Fitting a nanobody to methylmalonyl-CoA epimerase

This site on methylmalonyl-CoA epimerase, from a Chloroflexota bacterium, mixes two kinds of chemistry. Lysines, arginines and acidic residues lie among hydrophobic side chains, so a binder must cover greasy surface without stranding charges.

The target sequence: MKVEKVDHISIAVRDLEAAVERWQAMLGLQVARRYRDEEGEKINVAQFQVGETIIELMEPTSPDSEVQKFLDRRGEGIMLLSLRVEDCKQALQELQGKGAVVIDQEPRRFGEARFGFVHPKSFNGVLLELISGT

The starting nanobody: QVQLQESGGGLVQAGGSLRLSCAASGSLNDDMSVGWYRQAPGKQRELVAAIFTDWLTRYANSVKGRFTISRDNAANTVYLQMNSLKPEDTAVYYCNVIEFLGPVVYYQYWGQGTQVTVSS

A model of the two together, with the target as the first chain:
């Protein structure tokens, strides 16, 4: 695979609007995009464009959200690092062949995006996401 | 070395419930990933549910909202609660444990499987 860039860094927060207000006031950033994913990942998202990378704040919309479970166990903070690749499925298969434990062997979908996770034990405790179609 | 033994399978009517148990011979800890897979006749083994970390759990889309994976490390046991069972859930269900030794080195342990049959 060829890693094209850091697509985004996702940060779990308990109160999205309070976090957005703080990041805007303290760093002079402005929210570039917002979205809500009730059916899939069960999150509310606000994104800041920072150079070629996105900093993404995520709050859960349901107790069943993985973001809520992360908050319960780890508190607020960086939850994942997402790297853009040309073909997510091929990239996940390649990592599995190299000994990584792949969580999503079949990519998940959000609009045109395809994404999947690799176990944090394979990358020094980092939850790595591979994403394509962004 | 970990040995796994599943139990709780059987015959059940559609809409019914079963709870699978997986007893581990060694200690389970939060650094190990645990999961349930299934294999129907003529099909590949597929993921049903897994606890990959103490906060990251995955379910197959076909079982979300109906099945719940849990673990009891003190009892060295992994569970799969299966509710609202459908005939398409008929399969042999396998317990799985991953023990990490390094970032690219791990052991994977499998049970012998337990049959679940869901009748119409």
């Amino acid at each position: 695979m060829k890693v094209e860039k850091v697509d985004h860094i996702s940060i779990a927060v308990r109160d999205l609007e309070a976090a957005v207000e703080r990041w805007q006031a303290m760093l002079g950033l402005q929210v570039a995009r917002r979205y809500r994913d009730e059916e899939g990942e069960k999150i509310n998202v606000a994104q800041f464009q920072v150079g070629e990378t996105i900093i993404e704040l995520m709050e859960p919309t349901s107790p069943d959200s993985e973001v809520q479970k992360f908050l319960d166990r780890r508190g607020e903070g960086i939850m994942l690092l997402s790297l853009r690749v040309e073909d997510c499925k091929q990239a996940l298969q390649e990592l599995q062949g190299k000994g990584a434990v792949v969580i999503d062997q079949e990519p998940r979908r959000f609009g045109e995006a395809r994404f999947g996770f690799v176990h944090p034990k394979s990358f020094n405790g980092v939850l790595l996401e591979l994403i394509s179609g962004t | 070395q970990v040995q796994l033994q599943e139990s709780g399978g059987g015959l059940v009517q559609a809409g019914g419930s079963l709870r699978l148990s997986c007893a581990a011979s060694g200690s389970l800890n939060d650094d190990m990933s645990v999961g349930w897979y299934r294999q129907a006749p003529g099909k590949q083994r597929e993921l049903v549910a897994a606890i990959f970390t103490d906060w990251l759990t995955r379910y197959a889309n076909s079982v979300k909202g109906r099945f719940t994976i849990s673990r009891d490390n003190a009892a060295n046991t992994v569970y799969l609660q299966m509710n609202s069972l459908k005939p398409e859930d008929t399969a042999v269900y396998y317990c799985n444990v991953i023990e990490f030794l390094g970032p690219v080195v791990y052991y994977q342990y499998w049970g012998q499987g337990t049959q679940v049959t869901v009748s119409s």

Structures and outcomes alike are computed, not measured, with binding changes reflecting how a prediction model rates each variant's interface. Numbering is sequential along each chain. Each candidate mutates the running best, initially the starting nanobody. Residues belong to the binder unless marked as the target's.

What does Ser33→Ala + Val104→Gly + Tyr107→Val do? Ser33 hydrogen-bonds to target His119, Val104 rests on target Gly99, and Tyr107 has no steady partner.

Result: Predicted affinity is about unchanged, and the running best stays. Ala33 loses the hydrogen bond and Gly104 only grazes the target, suggesting neither original contact is essential here.

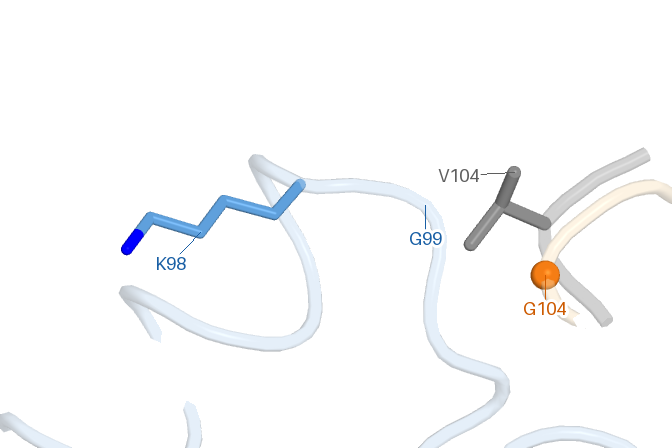
Val104→Gly beside target Lys98 and Gly99, with the old side chain gray, the new orange and target residues blue. Dashes in these pictures mark polar contacts in a single prediction; the description keeps to bonds found in a majority of the models.

How about Phe52→Leu + Trp55→Phe + Pro103→Leu? Phe52 contacts target Ile103 and His119, and Pro103 meets target Ser122. Trp55 spans target Lys69, Phe70, Arg73, Arg74, Met79 and Leu127.

Result: The candidate falls far behind in the prediction, with no reliable binding arrangement. Three contact points change together, so the cause is unresolved.

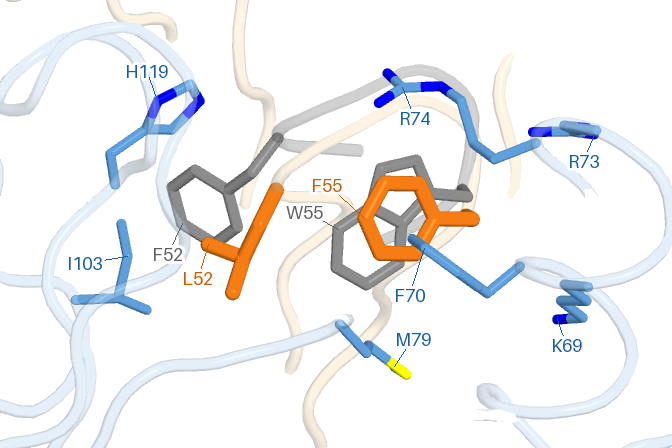
Trp55→Phe and Phe52→Leu near target Phe70, Met79, Ile103 and His119.

What follows from Arg58→Gly + Phe100→Gly + Tyr106→Glu? Arg58 forms salt bridges with target Glu66 and Asp104. Both aromatics touch target Val101, and Phe100 also reaches target His119 and Lys121.

Result: Much weaker binding is predicted, and the model cannot place the nanobody confidently. Removing charge pairs and hydrophobic cover together probably costs too much.

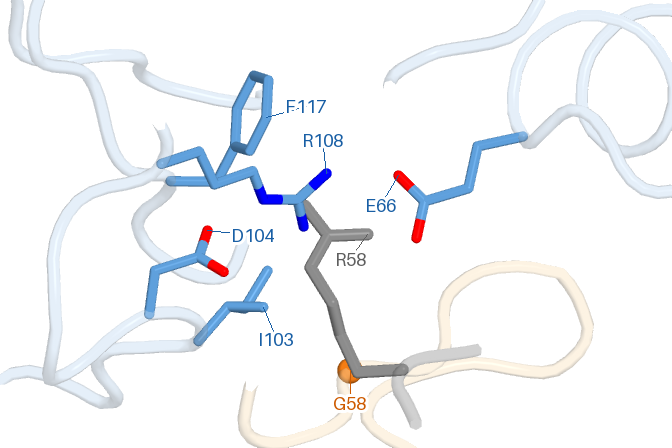
Arg58→Gly with target Glu66, Asp104 and Arg108.

How does Asp31→Glu + Phe52→Tyr + Pro103→Leu fare? Asp31 pairs with target Lys121, while Phe52 and Pro103 make backbone hydrogen bonds to target His119 and Ser122, respectively.

Result: These mutations are expected to reduce affinity. Glu31 keeps the salt bridge and Tyr52 preserves its predecessor's contacts, but Leu103 trades target Ser122 for target Asn124. Proline's rigidity may help shape the CDR3 loop.

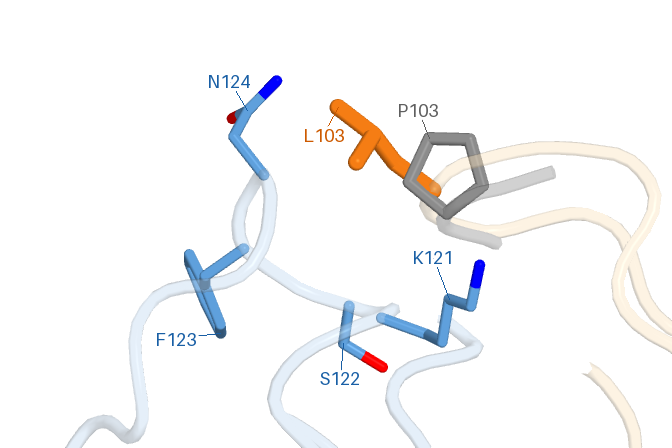
Pro103→Leu near target Ser122 and Asn124.

What about Ser33→His + Thr57→Leu + Ile98→Val? Ser33 bonds to target His119, Thr57 skims target Glu66 and Lys69, and Ile98 brushes target Val101.

Result: The set is predicted to be very harmful, leaving no dependable model of the complex. Histidine may crowd a spot that accommodates serine or alanine.

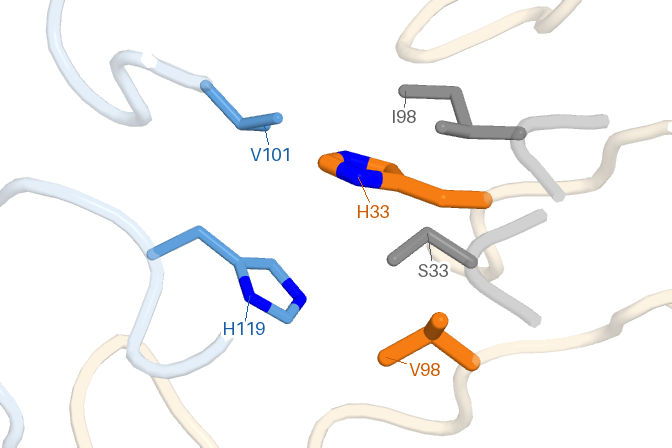
Ser33→His and Ile98→Val with target His119 and Val101.

Where does Asp54→Gln + Trp55→Gln + Ile98→Met lead? Asp54 bonds to target Arg73 and Arg74, Trp55 covers the patch around target Phe70, and Ile98 makes little contact.

Result: Predicted affinity drops sharply, and the docking becomes uncertain. Glutamine supplies neither a charge nor a broad nonpolar face, which plausibly matters here.

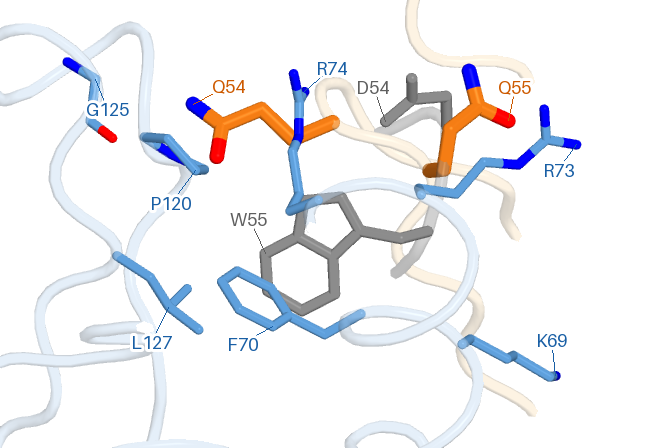
Trp55→Gln and Asp54→Gln laid onto the earlier pose, near target Phe70, Arg73 and Arg74.

What happens with Trp55→Gly + Leu56→Ile + Val104→Leu? Trp55 lies against target Phe70 and its neighbors, Leu56 against target Glu66, and Val104 against target Gly99.

Result: This candidate is predicted to bind far more weakly, with no convincing placement. Deleting the large ring is the likeliest cause, since the other mutations are conservative.

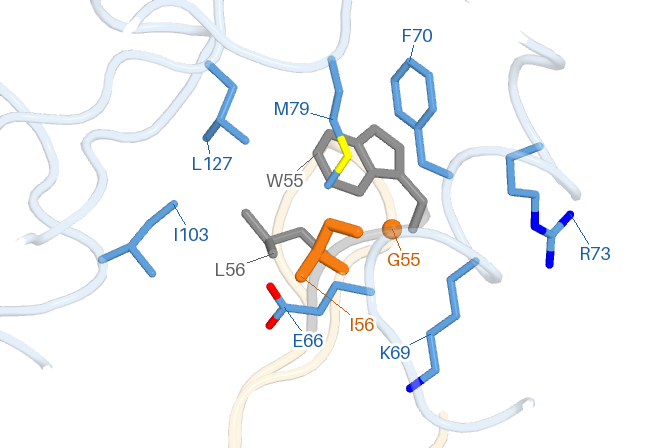
Trp55→Gly and Leu56→Ile laid onto the earlier pose, near target Glu66, Phe70 and Met79.

And Asp54→Phe + Leu56→Ile + Val104→Leu? Asp54 holds a salt bridge to target Arg74, while Leu56 and Val104 touch target Glu66 and Gly99, respectively.

Result: Tighter binding is predicted, making this the running best. Phe54 lies against target Arg73 and Arg74, perhaps exploiting arginine's attraction to aromatic faces, and Asp30 now pairs with target Arg73. Ile56 reaches target Ile103 and Leu127, while Leu104 adds target Ala100. Those two mutations also appear in the previous candidate, strengthening the suspicion against Gly55.

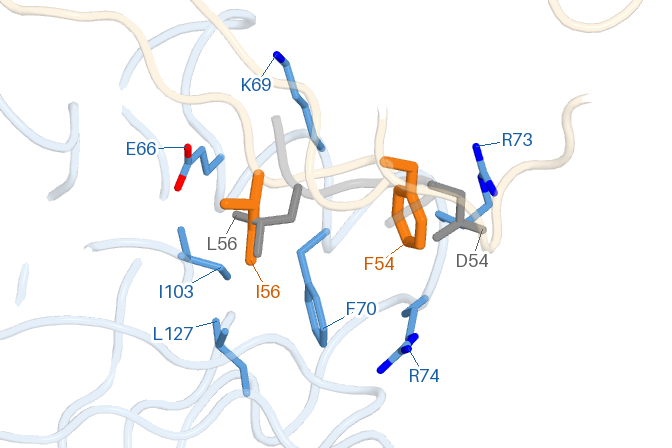
Leu56→Ile and Asp54→Phe with target Arg73, Arg74, Ile103 and Leu127.

What comes of Trp55→Met + Arg58→His + Val105→Ile? Trp55 now touches target Lys69, Phe70, Arg74 and Pro120. Arg58 bridges target Glu66 and Asp104, and Val105 has no regular contact.

Result: A large loss of affinity is expected, and no trustworthy complex emerges. Methionine lacks a flat ring, and histidine lacks arginine's reach and dependable charge; either could matter.

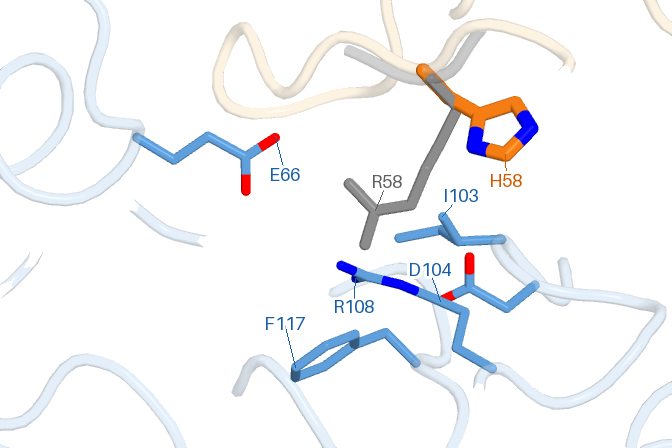
Arg58→His laid onto the earlier pose, near target Glu66 and Asp104.

What is the effect of Ser33→Glu + Phe100→Val + Leu104→Gly? Ser33 bonds to target His119, Phe100 covers target Val101, His119 and Lys121, and Leu104 meets target Gly99 and Ala100.

Result: It comes out far behind in the prediction. Glu33 and Val100 keep the same partners, and Gly104 bonds to the backbone of target Gly99. However, Phe52 loses target His119, possibly displaced by the longer glutamate.

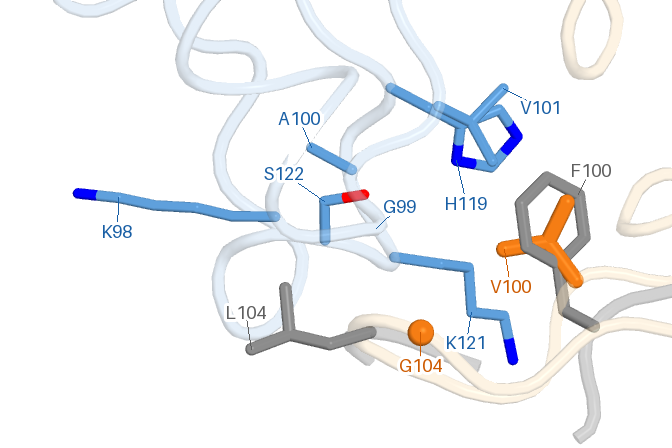
Phe100→Val and Leu104→Gly with target Gly99, Val101, His119 and Lys121.

How does Trp55→Phe + Leu101→Val + Val105→Lys compare? Trp55 sits against target Lys69, Phe70, Arg74 and Pro120, while the other two have no lasting target contacts.

Result: The combination is expected to enhance affinity and becomes the running best. Phe55 keeps target Lys69 and Phe70 and reaches target Met79 and Leu127, so the smaller ring may fit this patch better. Val101 and Lys105 make no steady contact, though indirect effects remain possible.

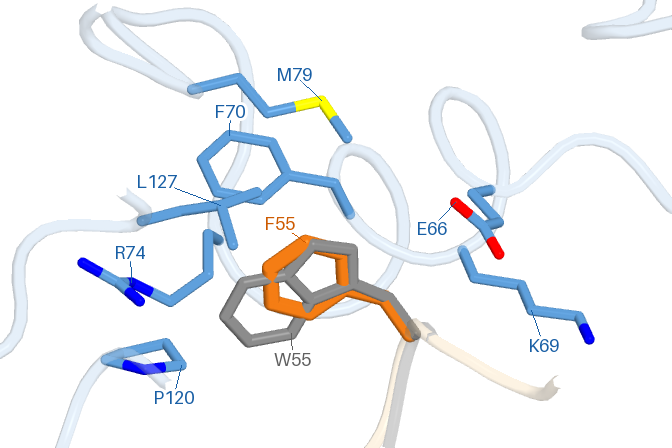
Trp55→Phe near target Lys69, Phe70, Met79 and Leu127.

What does Ser33→Ala + Phe55→Tyr + Thr57→Tyr bring? Ser33 bonds to target His119, Phe55 occupies the patch around target Phe70, and Thr57 only skims target Glu66 and Lys69.

Result: This one comes out ahead in the prediction and takes over as the running best. Ala33 gives up its hydrogen bond, and Tyr55 keeps the same partners. Tyr57 lies against target Lys69 and makes a backbone hydrogen bond to target Glu66, a plausible source of the gain.

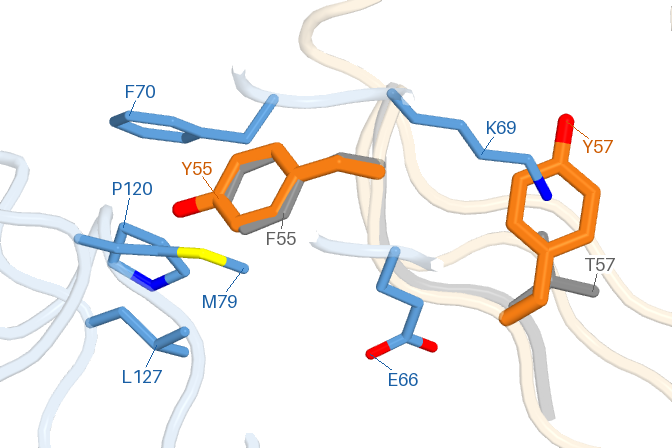
Phe55→Tyr and Thr57→Tyr with target Glu66, Lys69 and Phe70.

What if Tyr55→Trp + Tyr57→Thr + Leu104→Val restores three starting residues? Tyr55 reaches target Met79 and Leu127, Tyr57 contacts target Glu66 and Lys69, and Leu104 covers target Gly99 and Ala100.

Result: Weaker binding is predicted. Trp55 misses target Met79 and Leu127, Thr57 keeps the hydrogen bond but loses target Lys69, and Val104 loses target Ala100. Reduced nonpolar contact is a likely explanation.

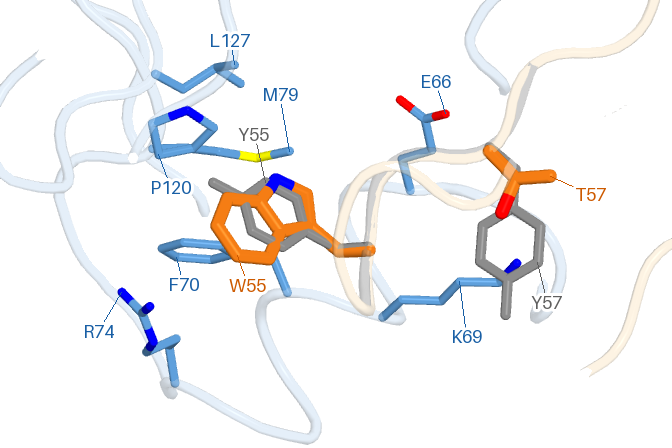
Tyr55→Trp and Tyr57→Thr near target Glu66, Lys69, Met79 and Leu127.

How about Phe54→Asp + Leu104→Gly + Lys105→Val? Phe54 rests on target Arg73 and Arg74, Leu104 on target Gly99 and Ala100, and Lys105 just brushes target Gly99.

Result: The trio is predicted to be harmful. Asp54 regains its salt bridge to target Arg74, but Asp30 loses target Arg73, Tyr55 loses target Leu127, and Gly104 hardly makes contact. The recovered charge pair apparently cannot compensate.

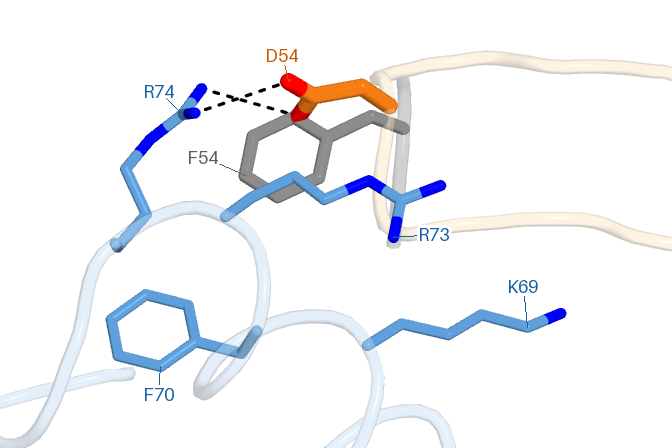
Phe54→Asp beside target Arg73 and Arg74.

What happens under Phe52→Met + Phe54→Glu + Arg58→Tyr? Phe52 touches target Val101, Ile103 and His119, Phe54 covers target Arg73 and Arg74, and Arg58 pairs with target Glu66 and Asp104.

Result: Affinity is expected to fall steeply. Met52 keeps the backbone bond but packs only against target Ile103, Glu54 touches target Arg73 without a salt bridge, and Tyr58 forms neither charge pair. All three losses may contribute.

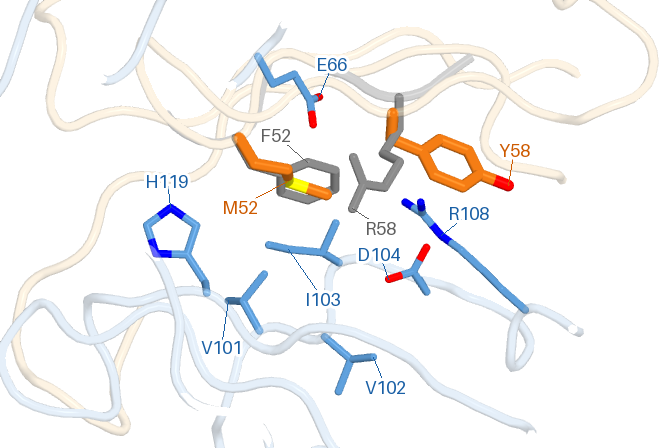
Arg58→Tyr and Phe52→Met near target Glu66, Ile103, Asp104 and His119.

What does Asp31→Arg + Pro103→Leu + Leu104→Asp do? Asp31 pairs with target Lys121, Pro103 contacts target Ser122, and Leu104 lies over target Gly99 and Ala100.

Result: The prediction puts it far behind, without a settled binding geometry. Arginine probably repels target Lys121, and aspartate seems poorly suited to covering a small nonpolar surface.

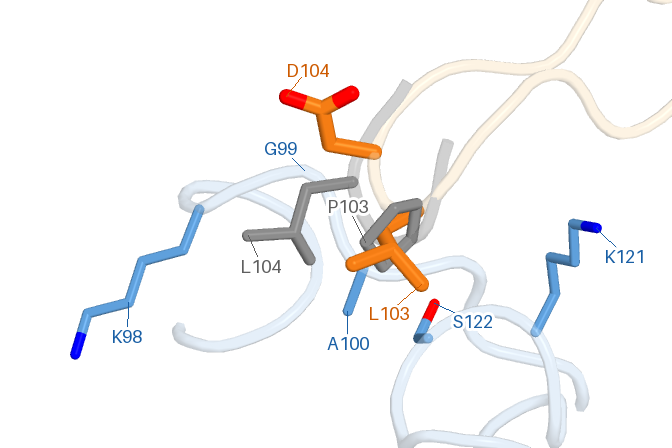
Pro103→Leu and Leu104→Asp with target Gly99, Ala100 and Ser122.

And Asp31→Ala + Phe54→Leu + Leu104→Phe? Asp31 bridges to target Lys121, Phe54 meets target Arg73 and Arg74, and Leu104 contacts target Gly99 and Ala100.

Result: Much lower affinity is predicted, and the nanobody's position is uncertain. The missing salt bridge, the lost ring at 54 or crowding at 104 could each be responsible.

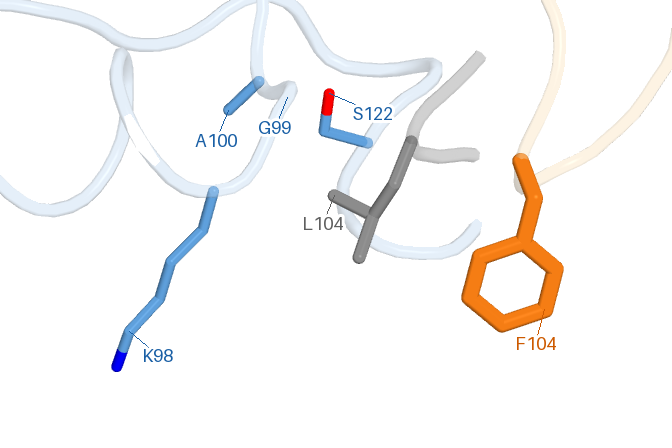
Leu104→Phe laid onto the earlier pose, near target Gly99 and Ala100.

The overall best carries Ser33→Ala + Asp54→Phe + Trp55→Tyr + Leu56→Ile + Thr57→Tyr + Leu101→Val + Val104→Leu + Val105→Lys. Its interface is confidently modelled, and it is predicted to bind far more tightly than the start.

Its sequence: QVQLQESGGGLVQAGGSLRLSCAASGSLNDDMAVGWYRQAPGKQRELVAAIFTFYIYRYANSVKGRFTISRDNAANTVYLQMNSLKPEDTAVYYCNVIEFVGPLKYYQYWGQGTQVTVSS

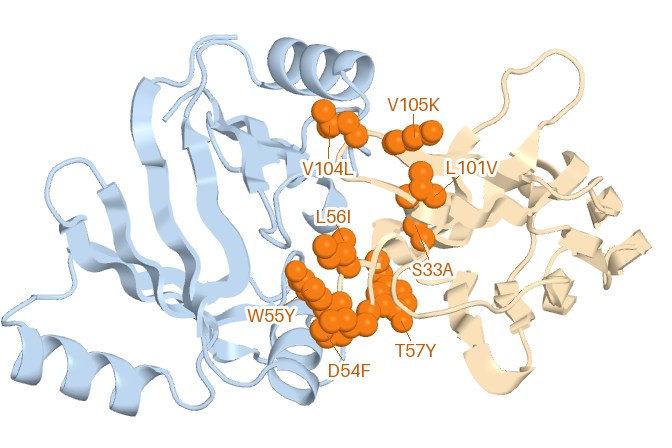
The final complex, with the target pale blue, the binder pale orange and side chains that differ from the start as orange spheres.

Because mutations always come in groups, preferences at individual positions are inferences. The predictions favor an aromatic-rich CDR2: Phe52 against target Ile103 and His119, Phe54 against target Arg73 and Arg74, tyrosine or phenylalanine at 55 against target Phe70, Met79 and Leu127, and Tyr57 along target Lys69. Among these rings, Ile56 covers target Ile103 and Leu127.

They also favor complementary charges, with Asp30 at target Arg73, Asp31 at target Lys121, and Arg58 between target Glu66 and Asp104. In CDR3, the preferred design keeps Phe100 and Tyr106 on target Val101, Pro103 at target Ser122, and Leu104 over target Gly99 and Ala100.

The modelled outcomes argue against large side chains at 33, nonaromatic ones at 55, removing the negative charge at 31, and replacing Phe52, Arg58, Phe100 or Pro103.